The target is kinetoplastid membrane protein 11C from Leishmania infantum.

Target sequence: MATTYEEFSAKLDRLDEEFNRKMQEQNAKFFADKPDESTLSPEMKEHYEKFERMIREHTEKFNKKMHEHSEHFKQKFAELLEQQKAAQYPSK

Starting minibinder sequence: MSEIKKLAEKILKIVEEYPDNLDLKKIKFRVEYVLEKAEKEKDDEALILYLEYLLDFAEDEAEEINQ

Modelled complex:
Amino acid sequence: MATTYEEFSAKLDRLDEEFNRKMQEQNAKFFADKPDESTLSPEMKEHYEKFERMIREHTEKFNKKMHEHSEHFKQKFAELLEQQKAAQYPSK
Amino acid sequence: MSEIKKLAEKILKIVEEYPDNLDLKKIKFRVEYVLEKAEKEKDDEALILYLEYLLDFAEDEAEEINQ
Repeated sequence: MATTYEEFSAKLDRLDEEFNRKMQEQNAKFFADKPDESTLSPEMKEHYEKFERMIREHTEKFNKKMHEHSEHFKQKFAELLEQQKAAQYPSK
Repeated sequence: MSEIKKLAEKILKIVEEYPDNLDLKKIKFRVEYVLEKAEKEKDDEALILYLEYLLDFAEDEAEEINQ
């Protein structure tokens, strides 16, 4: 019972960390096709930099939102396990 | 495996309903990765719970879009 919750919690955290790294890889691939900076006007260079920053900031906010949901979901799972323990050890 | 596919399909239906939403595109990416992990790992229970968590997120996001 306690091992199941701890294993579940560790697995969720590990998956989130793996997804953070994978997201960084996908962002890098997405931006690999942008034009060489030496061929861009200053205005176009600024637009690409602003867009890249926006994507990075959205990714960070999304990951924080995911982490907050993860903590709430873990708490719900812990409450469910406590209810199952009470049912498993019935009092008369 | 079939429970994982059922959950993934539910999530992906929500994503397809809002194809321009960036949060749901990121959820889609995570679902696809979970499906890949399910083929390599034998711990389906944790992946099922992770997909239930992703589904909860996707449903909340869809509700906000409709408000």

All structures and effects on binding described here are computed predictions, not measurements.

## Trial 1: position 29

Introducing glutamate in place of the binder's Phe29 leaves predicted affinity about the same. The ring lies against target Lys22 and Gln26, whereas glutamate only grazes the target, so this aromatic packing seems dispensable. The starting design remains the current lead.

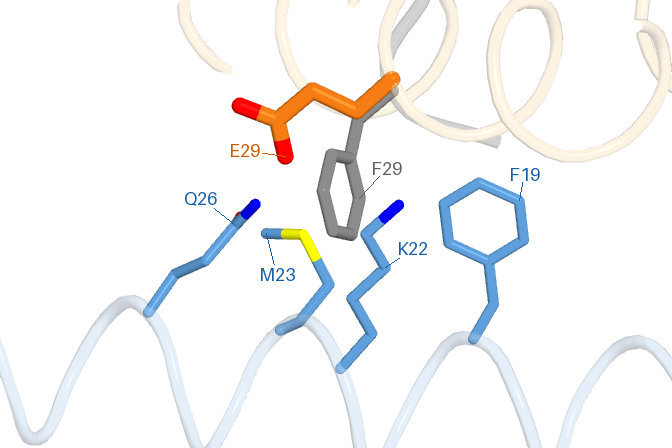
Glutamate (orange) in place of Phe29 (gray), with target Phe19, Lys22, Met23 and Gln26 in blue. Only one of the repeated predictions is pictured each time, with dashes for its possible hydrogen bonds; the description keeps to bonds found in a majority of the models.

## Trial 2: positions 33 and 53

With phenylalanine in place of Tyr33 and asparagine in place of Tyr53, predicted recognition of the target is far better. On the binder's second helix, Phe33 keeps contact with target Phe19 and adds Glu18 and Lys22. On the third, Asn53 gives up tyrosine's contacts with target Leu12 and Met66, stays against His69 and Phe73, and hydrogen-bonds to Ser70. This trial alone cannot divide the credit, and both mutations enter the current lead.

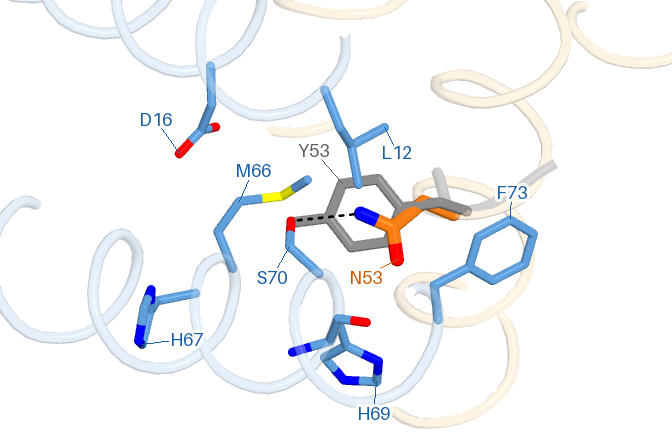
Asparagine in place of Tyr53, with target Leu12, Met66, His69, Ser70 and Phe73.

## Trial 3: positions 26 and 54

For isoleucine in place of both Lys26 and Leu54, binding is expected to fall. Lys26 reaches target His58 and Phe62 and hydrogen-bonds to Thr59, but isoleucine retains only Phe62. Ile54 largely loses leucine's contact with target Met66. Isoleucine branches close to the backbone and may lack the reach needed at either site. Neither mutation is kept.

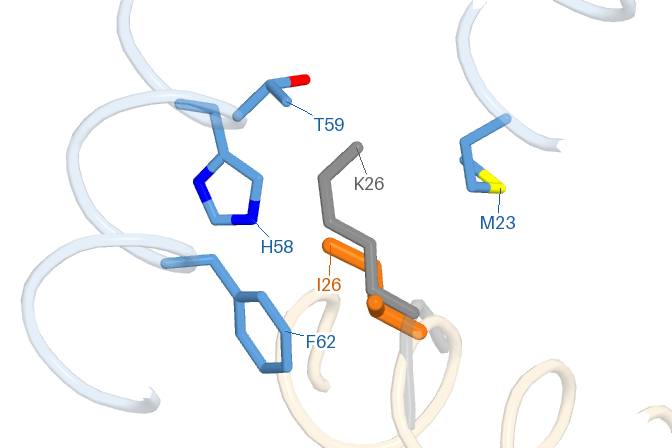
Isoleucine in place of Lys26, with target His58, Thr59 and Phe62.

## Trial 4: position 57

With tryptophan in place of Phe57, predicted affinity comes out far behind the current lead. Phe57 nestles among target Phe62, Lys65, Met66 and His69. The variant cannot be placed reliably on the target, leaving no new contacts to interpret. The larger ring may be hard to accommodate in this particular design, and Phe57 stays.

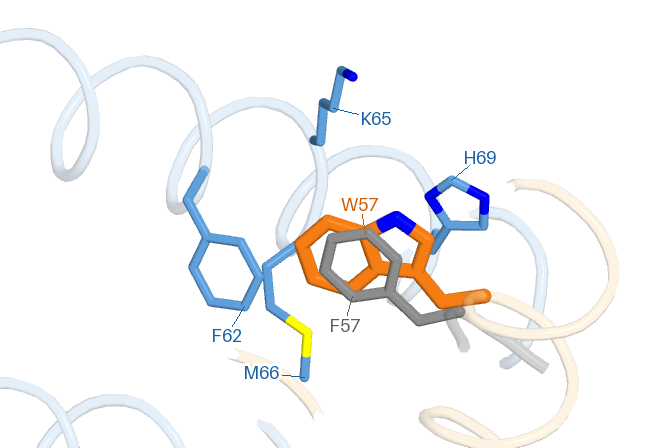
Tryptophan in place of Phe57, with target Phe62, Lys65, Met66 and His69.

## Trial 5: position 53

Restoring tyrosine in place of Asn53 makes the modelled interface worse. The ring regains target Met66 but forfeits the hydrogen bond to Ser70. This reversal isolates position 53 and suggests that a compact polar group suits the site better than broad aromatic packing. Asn53 is retained.

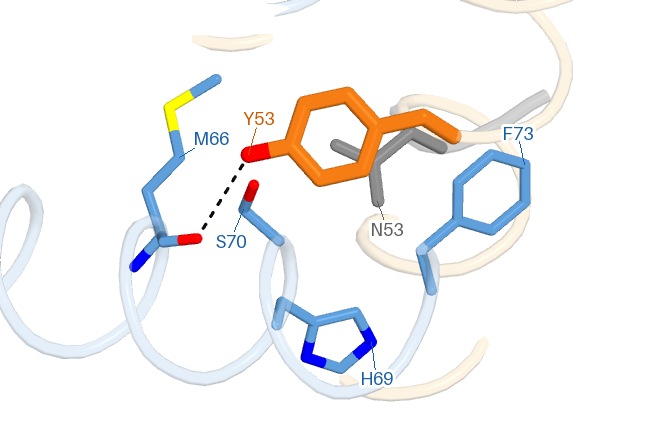
Tyrosine in place of Asn53, with target Met66, His69, Ser70 and Phe73.

## Trial 6: positions 6 and 23

Introducing glutamate in place of both Lys6 and Asp23 lowers predicted affinity. Position 6, on the binder's first helix, has no consistent target contact either way. Glu23 keeps aspartate's hydrogen bond to target His58 but loses the salt bridge to Lys65. That loss may matter, although an indirect effect of the charge reversal at position 6 is possible. Both are dropped.

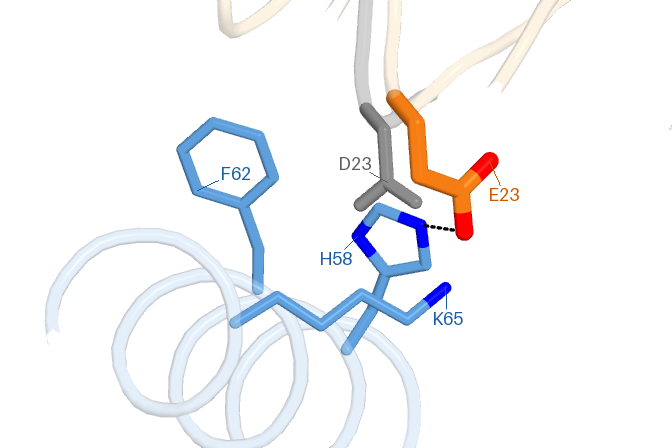
Glutamate in place of Asp23, with target His58, Phe62 and Lys65.

## Trial 7: positions 26 and 50

With tyrosine in place of Lys26 and glutamine in place of Tyr50, predicted recognition is far poorer. Tyr26 preserves lysine's contacts and adds target Met23. Gln50 still hydrogen-bonds to target Asp16 but loses the ring's packing against Leu12, Leu15, Phe19 and Met66. Uncovering that hydrophobic patch is the likelier cost, though neither mutation is tested alone. The current lead stands.

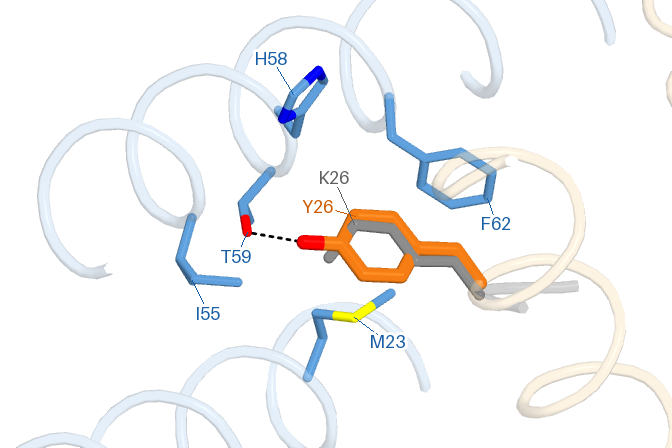
Tyrosine in place of Lys26, with target Met23, His58, Thr59 and Phe62.

## Trial 8: positions 26, 30 and 52

For tyrosine in place of Lys26, histidine in place of Arg30 and methionine in place of Glu52, binding is expected to fall. Tyr26 again adds target Met23, and Met52 touches target Phe73 as glutamate does. His30 stays against target Phe19 and Phe62 but lacks arginine's salt bridge to Asp16 and hydrogen bond to Asn20. Losing these without new packing there may contribute. None is kept.

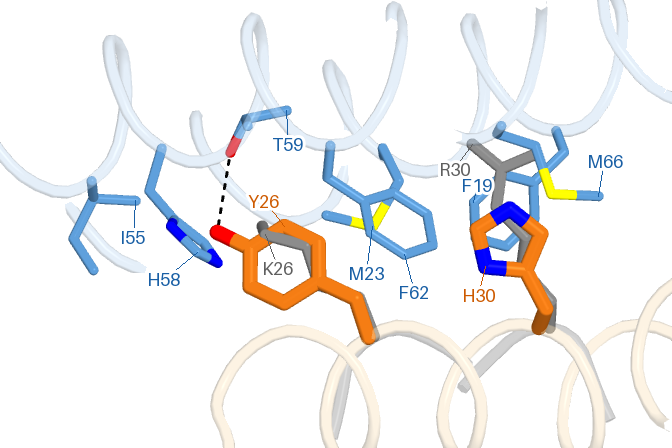
Tyrosine in place of Lys26 and histidine in place of Arg30, with target Phe19, Met23, Thr59 and Phe62.

## Trial 9: positions 33, 57 and 64

With tryptophan in place of Phe33 and tyrosine in place of both Phe57 and Glu64, predicted affinity trails the current lead. Trp33 adds target Leu15, Tyr57 keeps the same partners, and position 64 remains off the interface. Meanwhile, binder Tyr50 loses target Leu15, and binder Glu36 loses its salt bridge to target Lys22. The bulky Trp33 may disturb its neighbours. All three are dropped.

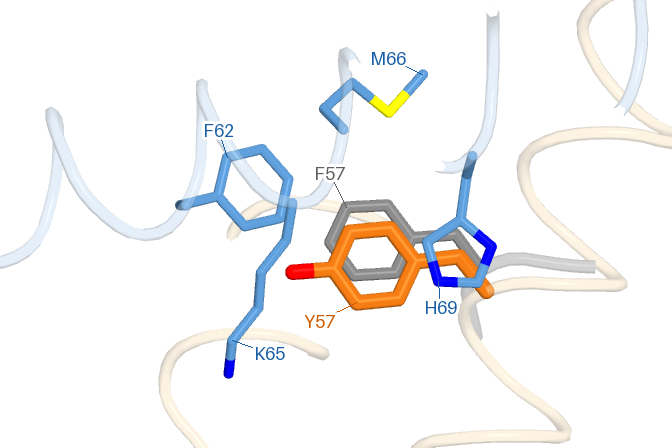
Tyrosine in place of Phe57, with target Phe62, Lys65, Met66 and His69.

## Trial 10: positions 27, 37 and 49

Tyrosine in place of Ile27, asparagine in place of Lys37 and isoleucine in place of Leu49 give a far worse modelled interface. The original side chains respectively touch target Phe62, form a salt bridge with target Glu18, and lie against target Phe8 and Phe73. No dependable binding arrangement emerges for the variant, so contacts cannot identify the cause. The current lead is unchanged.

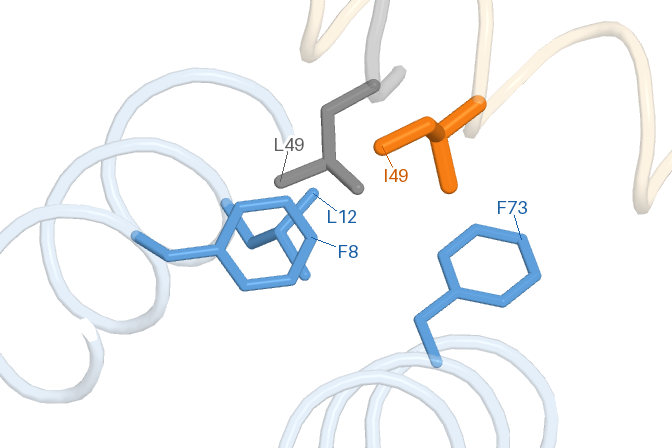
Isoleucine in place of Leu49, with target Phe8, Leu12 and Phe73.

## Trial 11: positions 30, 47 and 60

Introducing asparagine in place of Arg30, phenylalanine in place of Leu47 and alanine in place of Asp60 probably lowers predicted affinity. Asn30 keeps target Phe19 but loses Asp16, Asn20 and Phe62. Phe47 touches target Leu15 as leucine does, and Ala60 scarcely reaches aspartate's partner, target His69. The two shortened side chains could explain a decline. None is carried forward.

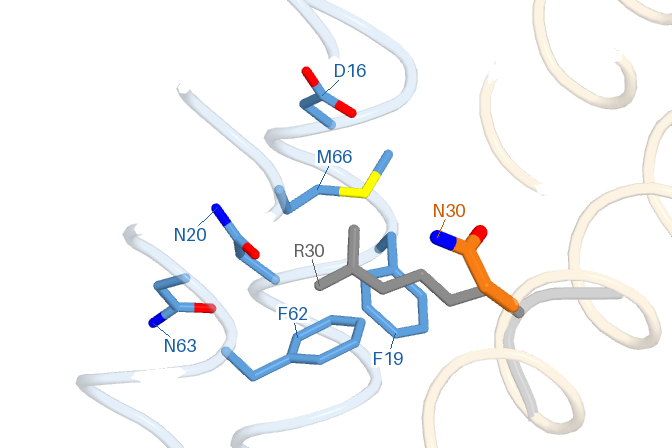
Asparagine in place of Arg30, with target Asp16, Phe19, Asn20 and Phe62.

## Trial 12: positions 23 and 26

With asparagine in place of Asp23 and tryptophan in place of Lys26, predicted recognition is poorer. Neutral Asn23 loses the salt bridge to target Lys65 and the hydrogen bond to His58. Trp26 adds packing against target Met23 but lacks lysine's hydrogen bond to Thr59. The added bulk apparently fails to repay the lost polar contacts, and both are discarded.

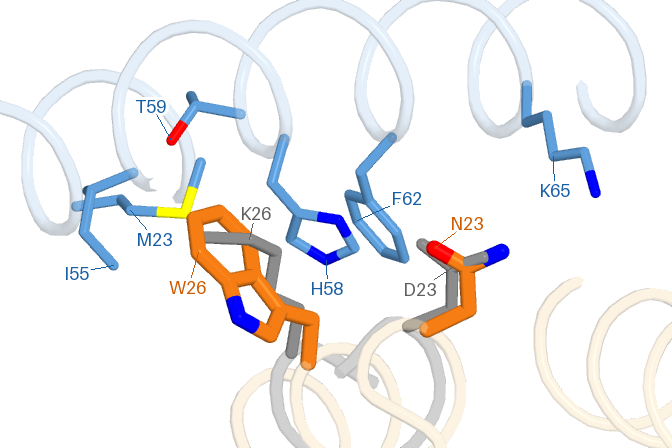
Asparagine in place of Asp23 and tryptophan in place of Lys26, with target Met23, His58, Thr59 and Lys65.

## Trial 13: positions 23, 33 and 45

For glutamate in place of Asp23, isoleucine in place of Phe33 and methionine in place of Glu45, binding is expected to hold roughly steady. This time Glu23 keeps the salt bridge to target Lys65 and loses the His58 hydrogen bond. Compared with trial 6, this hints that the charge pair matters more. Ile33 retains only target Phe19, and Met45 touches target Phe8 as glutamate does. The current lead stays.

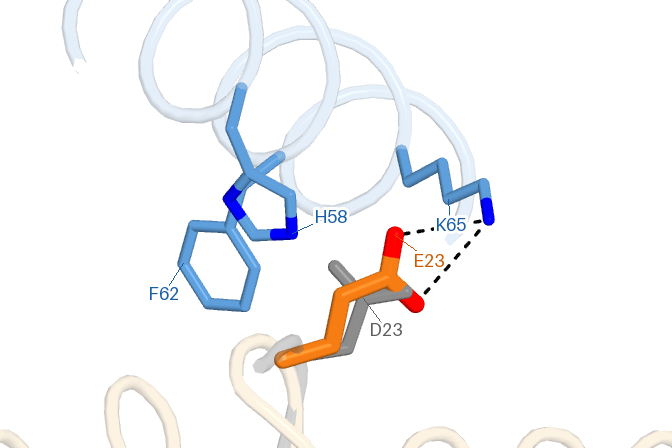
Glutamate in place of Asp23, with target His58, Phe62 and Lys65.

## Trial 14: positions 33 and 56

With methionine in place of Phe33 and asparagine in place of Asp56, predicted affinity comes out ahead. Met33 keeps target Phe19 and Lys22 but loses Glu18. Position 56 only brushes target His69 before, and His69 and Phe73 after. These contacts do not explain the gain, though methionine's flexibility or the removal of a charge might help. Both mutations join the current lead.

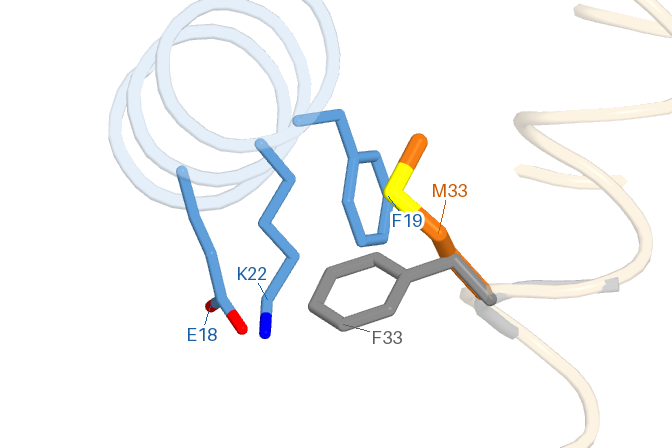
Methionine in place of Phe33, with target Glu18, Phe19 and Lys22.

## Trial 15: positions 26, 29 and 57

Tyrosine in place of Lys26, asparagine in place of Phe29 and tryptophan in place of Phe57 give a slightly better modelled interface. Tyr26 covers target Met23, His58, Thr59 and Phe62, adding a hydrogen bond to Thr59 that lysine lacks in the current lead. Asn29 trades ring packing for a hydrogen bond to target Gln26. Trp57 keeps phenylalanine's partners, so its effect in trial 4 seems to depend on the surrounding sequence. All three are carried forward.

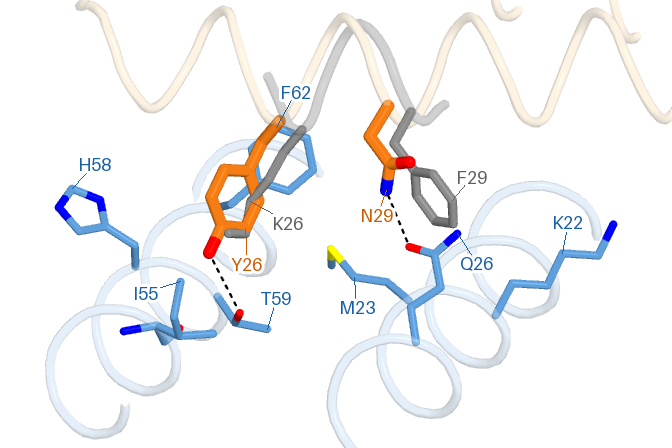
Tyrosine in place of Lys26 and asparagine in place of Phe29, with target Met23, Gln26, His58, Thr59 and Phe62.

## Trial 16: position 57

Reintroducing phenylalanine in place of Trp57 slightly raises predicted affinity. Either ring contacts target Phe62, Lys65, Met66 and His69, but binder Glu61 now gains a salt bridge to target Lys65, perhaps because it has more room. The previous gain therefore likely comes from Tyr26, Asn29 or both. Phe57 returns to the current lead.

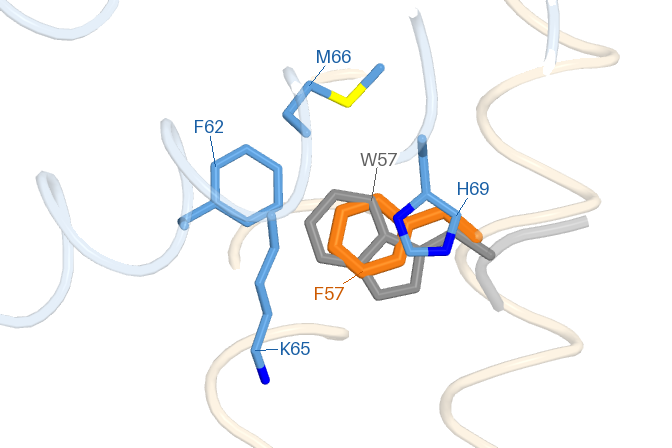
Phenylalanine in place of Trp57, with target Phe62, Lys65, Met66 and His69.

## Trial 17: position 47

With glutamate in place of Leu47, predicted recognition is essentially intact. Glutamate largely lets go of target Leu15, while binder Ala46 picks up that contact and may compensate. The position appears tolerant of charge, but Leu47 stays.

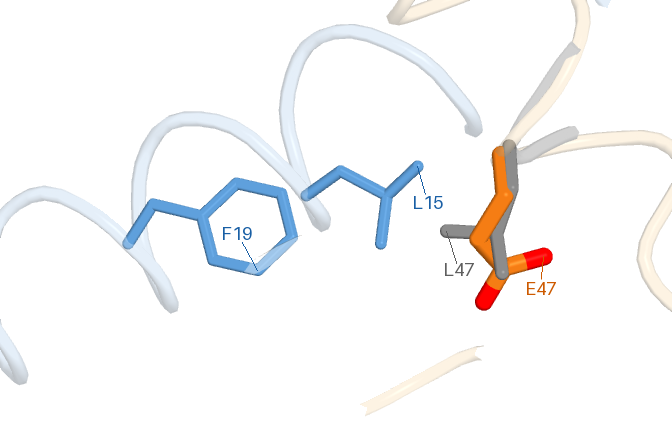
Glutamate in place of Leu47, with target Leu15 and Phe19.

## Trial 18: position 53

For glutamine in place of Asn53, binding is expected to fall. Both amides hydrogen-bond to target Ser70 and touch Phe73, so no lost contact explains it. Glutamine is one methylene longer and also presses against Ser70. As with tyrosine, the extra size may fit less comfortably, and Asn53 remains.

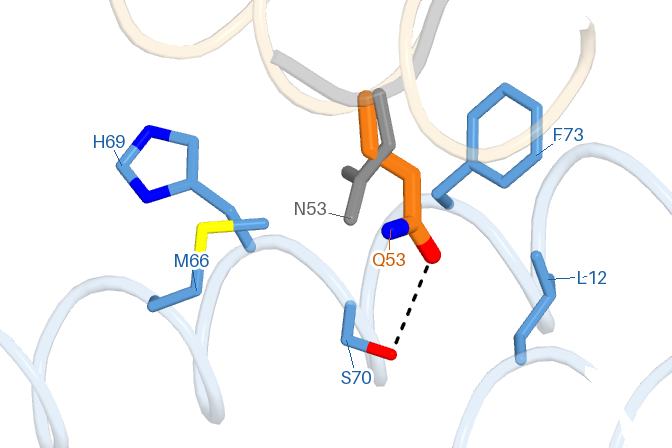
Glutamine in place of Asn53, with target His69, Ser70 and Phe73.

## Trial 19: positions 30, 33 and 44

With tyrosine in place of Arg30, phenylalanine in place of Met33 and lysine in place of Asp44, predicted affinity comes out about even. Tyr30 loses arginine's polar links to target Asp16 and Asn20 but spreads across Phe19, Met23, Phe62 and Met66. Phe33 adds target Gln26, which loses its hydrogen bond to binder Asn29, and position 44 stays off the interface. New packing may offset the polar losses. None is adopted.

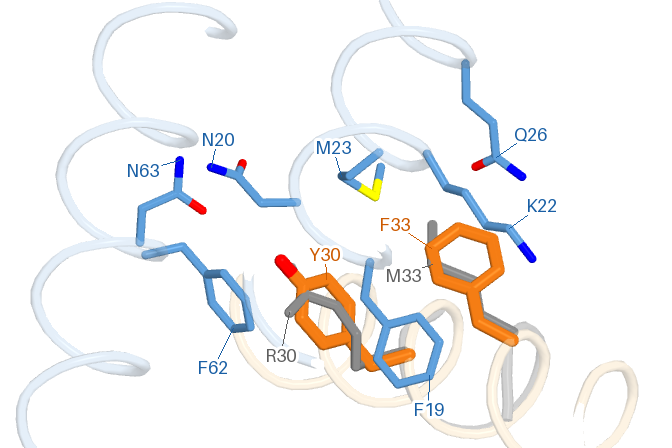
Tyrosine in place of Arg30 and phenylalanine in place of Met33, with target Phe19, Asn20, Met23, Gln26 and Phe62.

## The final design

The best design overall is the current lead from trial 16, which differs from the start by Tyr26, Asn29, Met33, Asn53 and Asn56. Its interface is confidently modelled, and it is predicted to bind far better than the starting design.

Final sequence: MSEIKKLAEKILKIVEEYPDNLDLKYIKNRVEMVLEKAEKEKDDEALILYLENLLNFAEDEAEEINQ

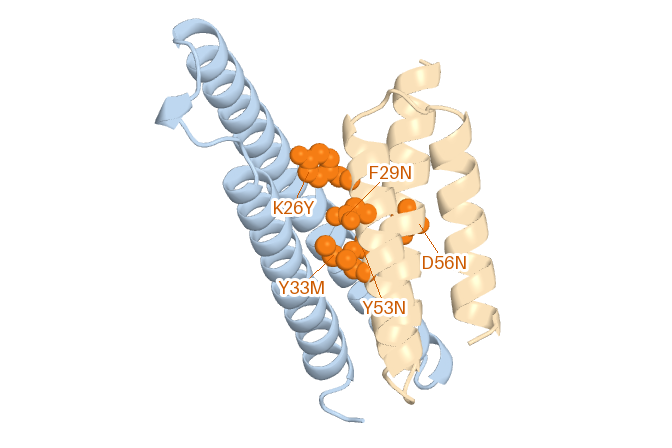
The final complex, with the target pale blue, the binder pale orange and side chains that differ from the start as orange spheres.

## What this target wants

The predictions favor two binder helices that cover the target's hydrophobic helical surface, with polar contacts alongside. Binder Tyr50 covers target Leu12, Leu15, Phe19 and Met66, while binder Phe57 sits among target Phe62, Lys65, Met66 and His69. Binder Tyr26 combines packing with a hydrogen bond to target Thr59, and position 33 suits a nonpolar side chain, such as methionine, against target Phe19.

The clearest polar preference is for a short amide at binder position 53, facing target Ser70. The favored designs also keep an acid at position 23 for target Lys65, lysine at 37 for target Glu18, and arginine at 30 for target Asp16 and Asn20, although tyrosine may serve at 30. Evidence for these three positions, and for 26, 33 and 50, comes from combined mutations and is less certain. Binder positions 29 and 47 appear tolerant.

The predictions disfavor tyrosine or glutamine at 53 and tryptophan at 57. They also disfavor combinations that remove the ring at 50, neutralize 23, or put histidine or asparagine at 30. On this target, a larger side chain with more contacts does not reliably improve predicted binding.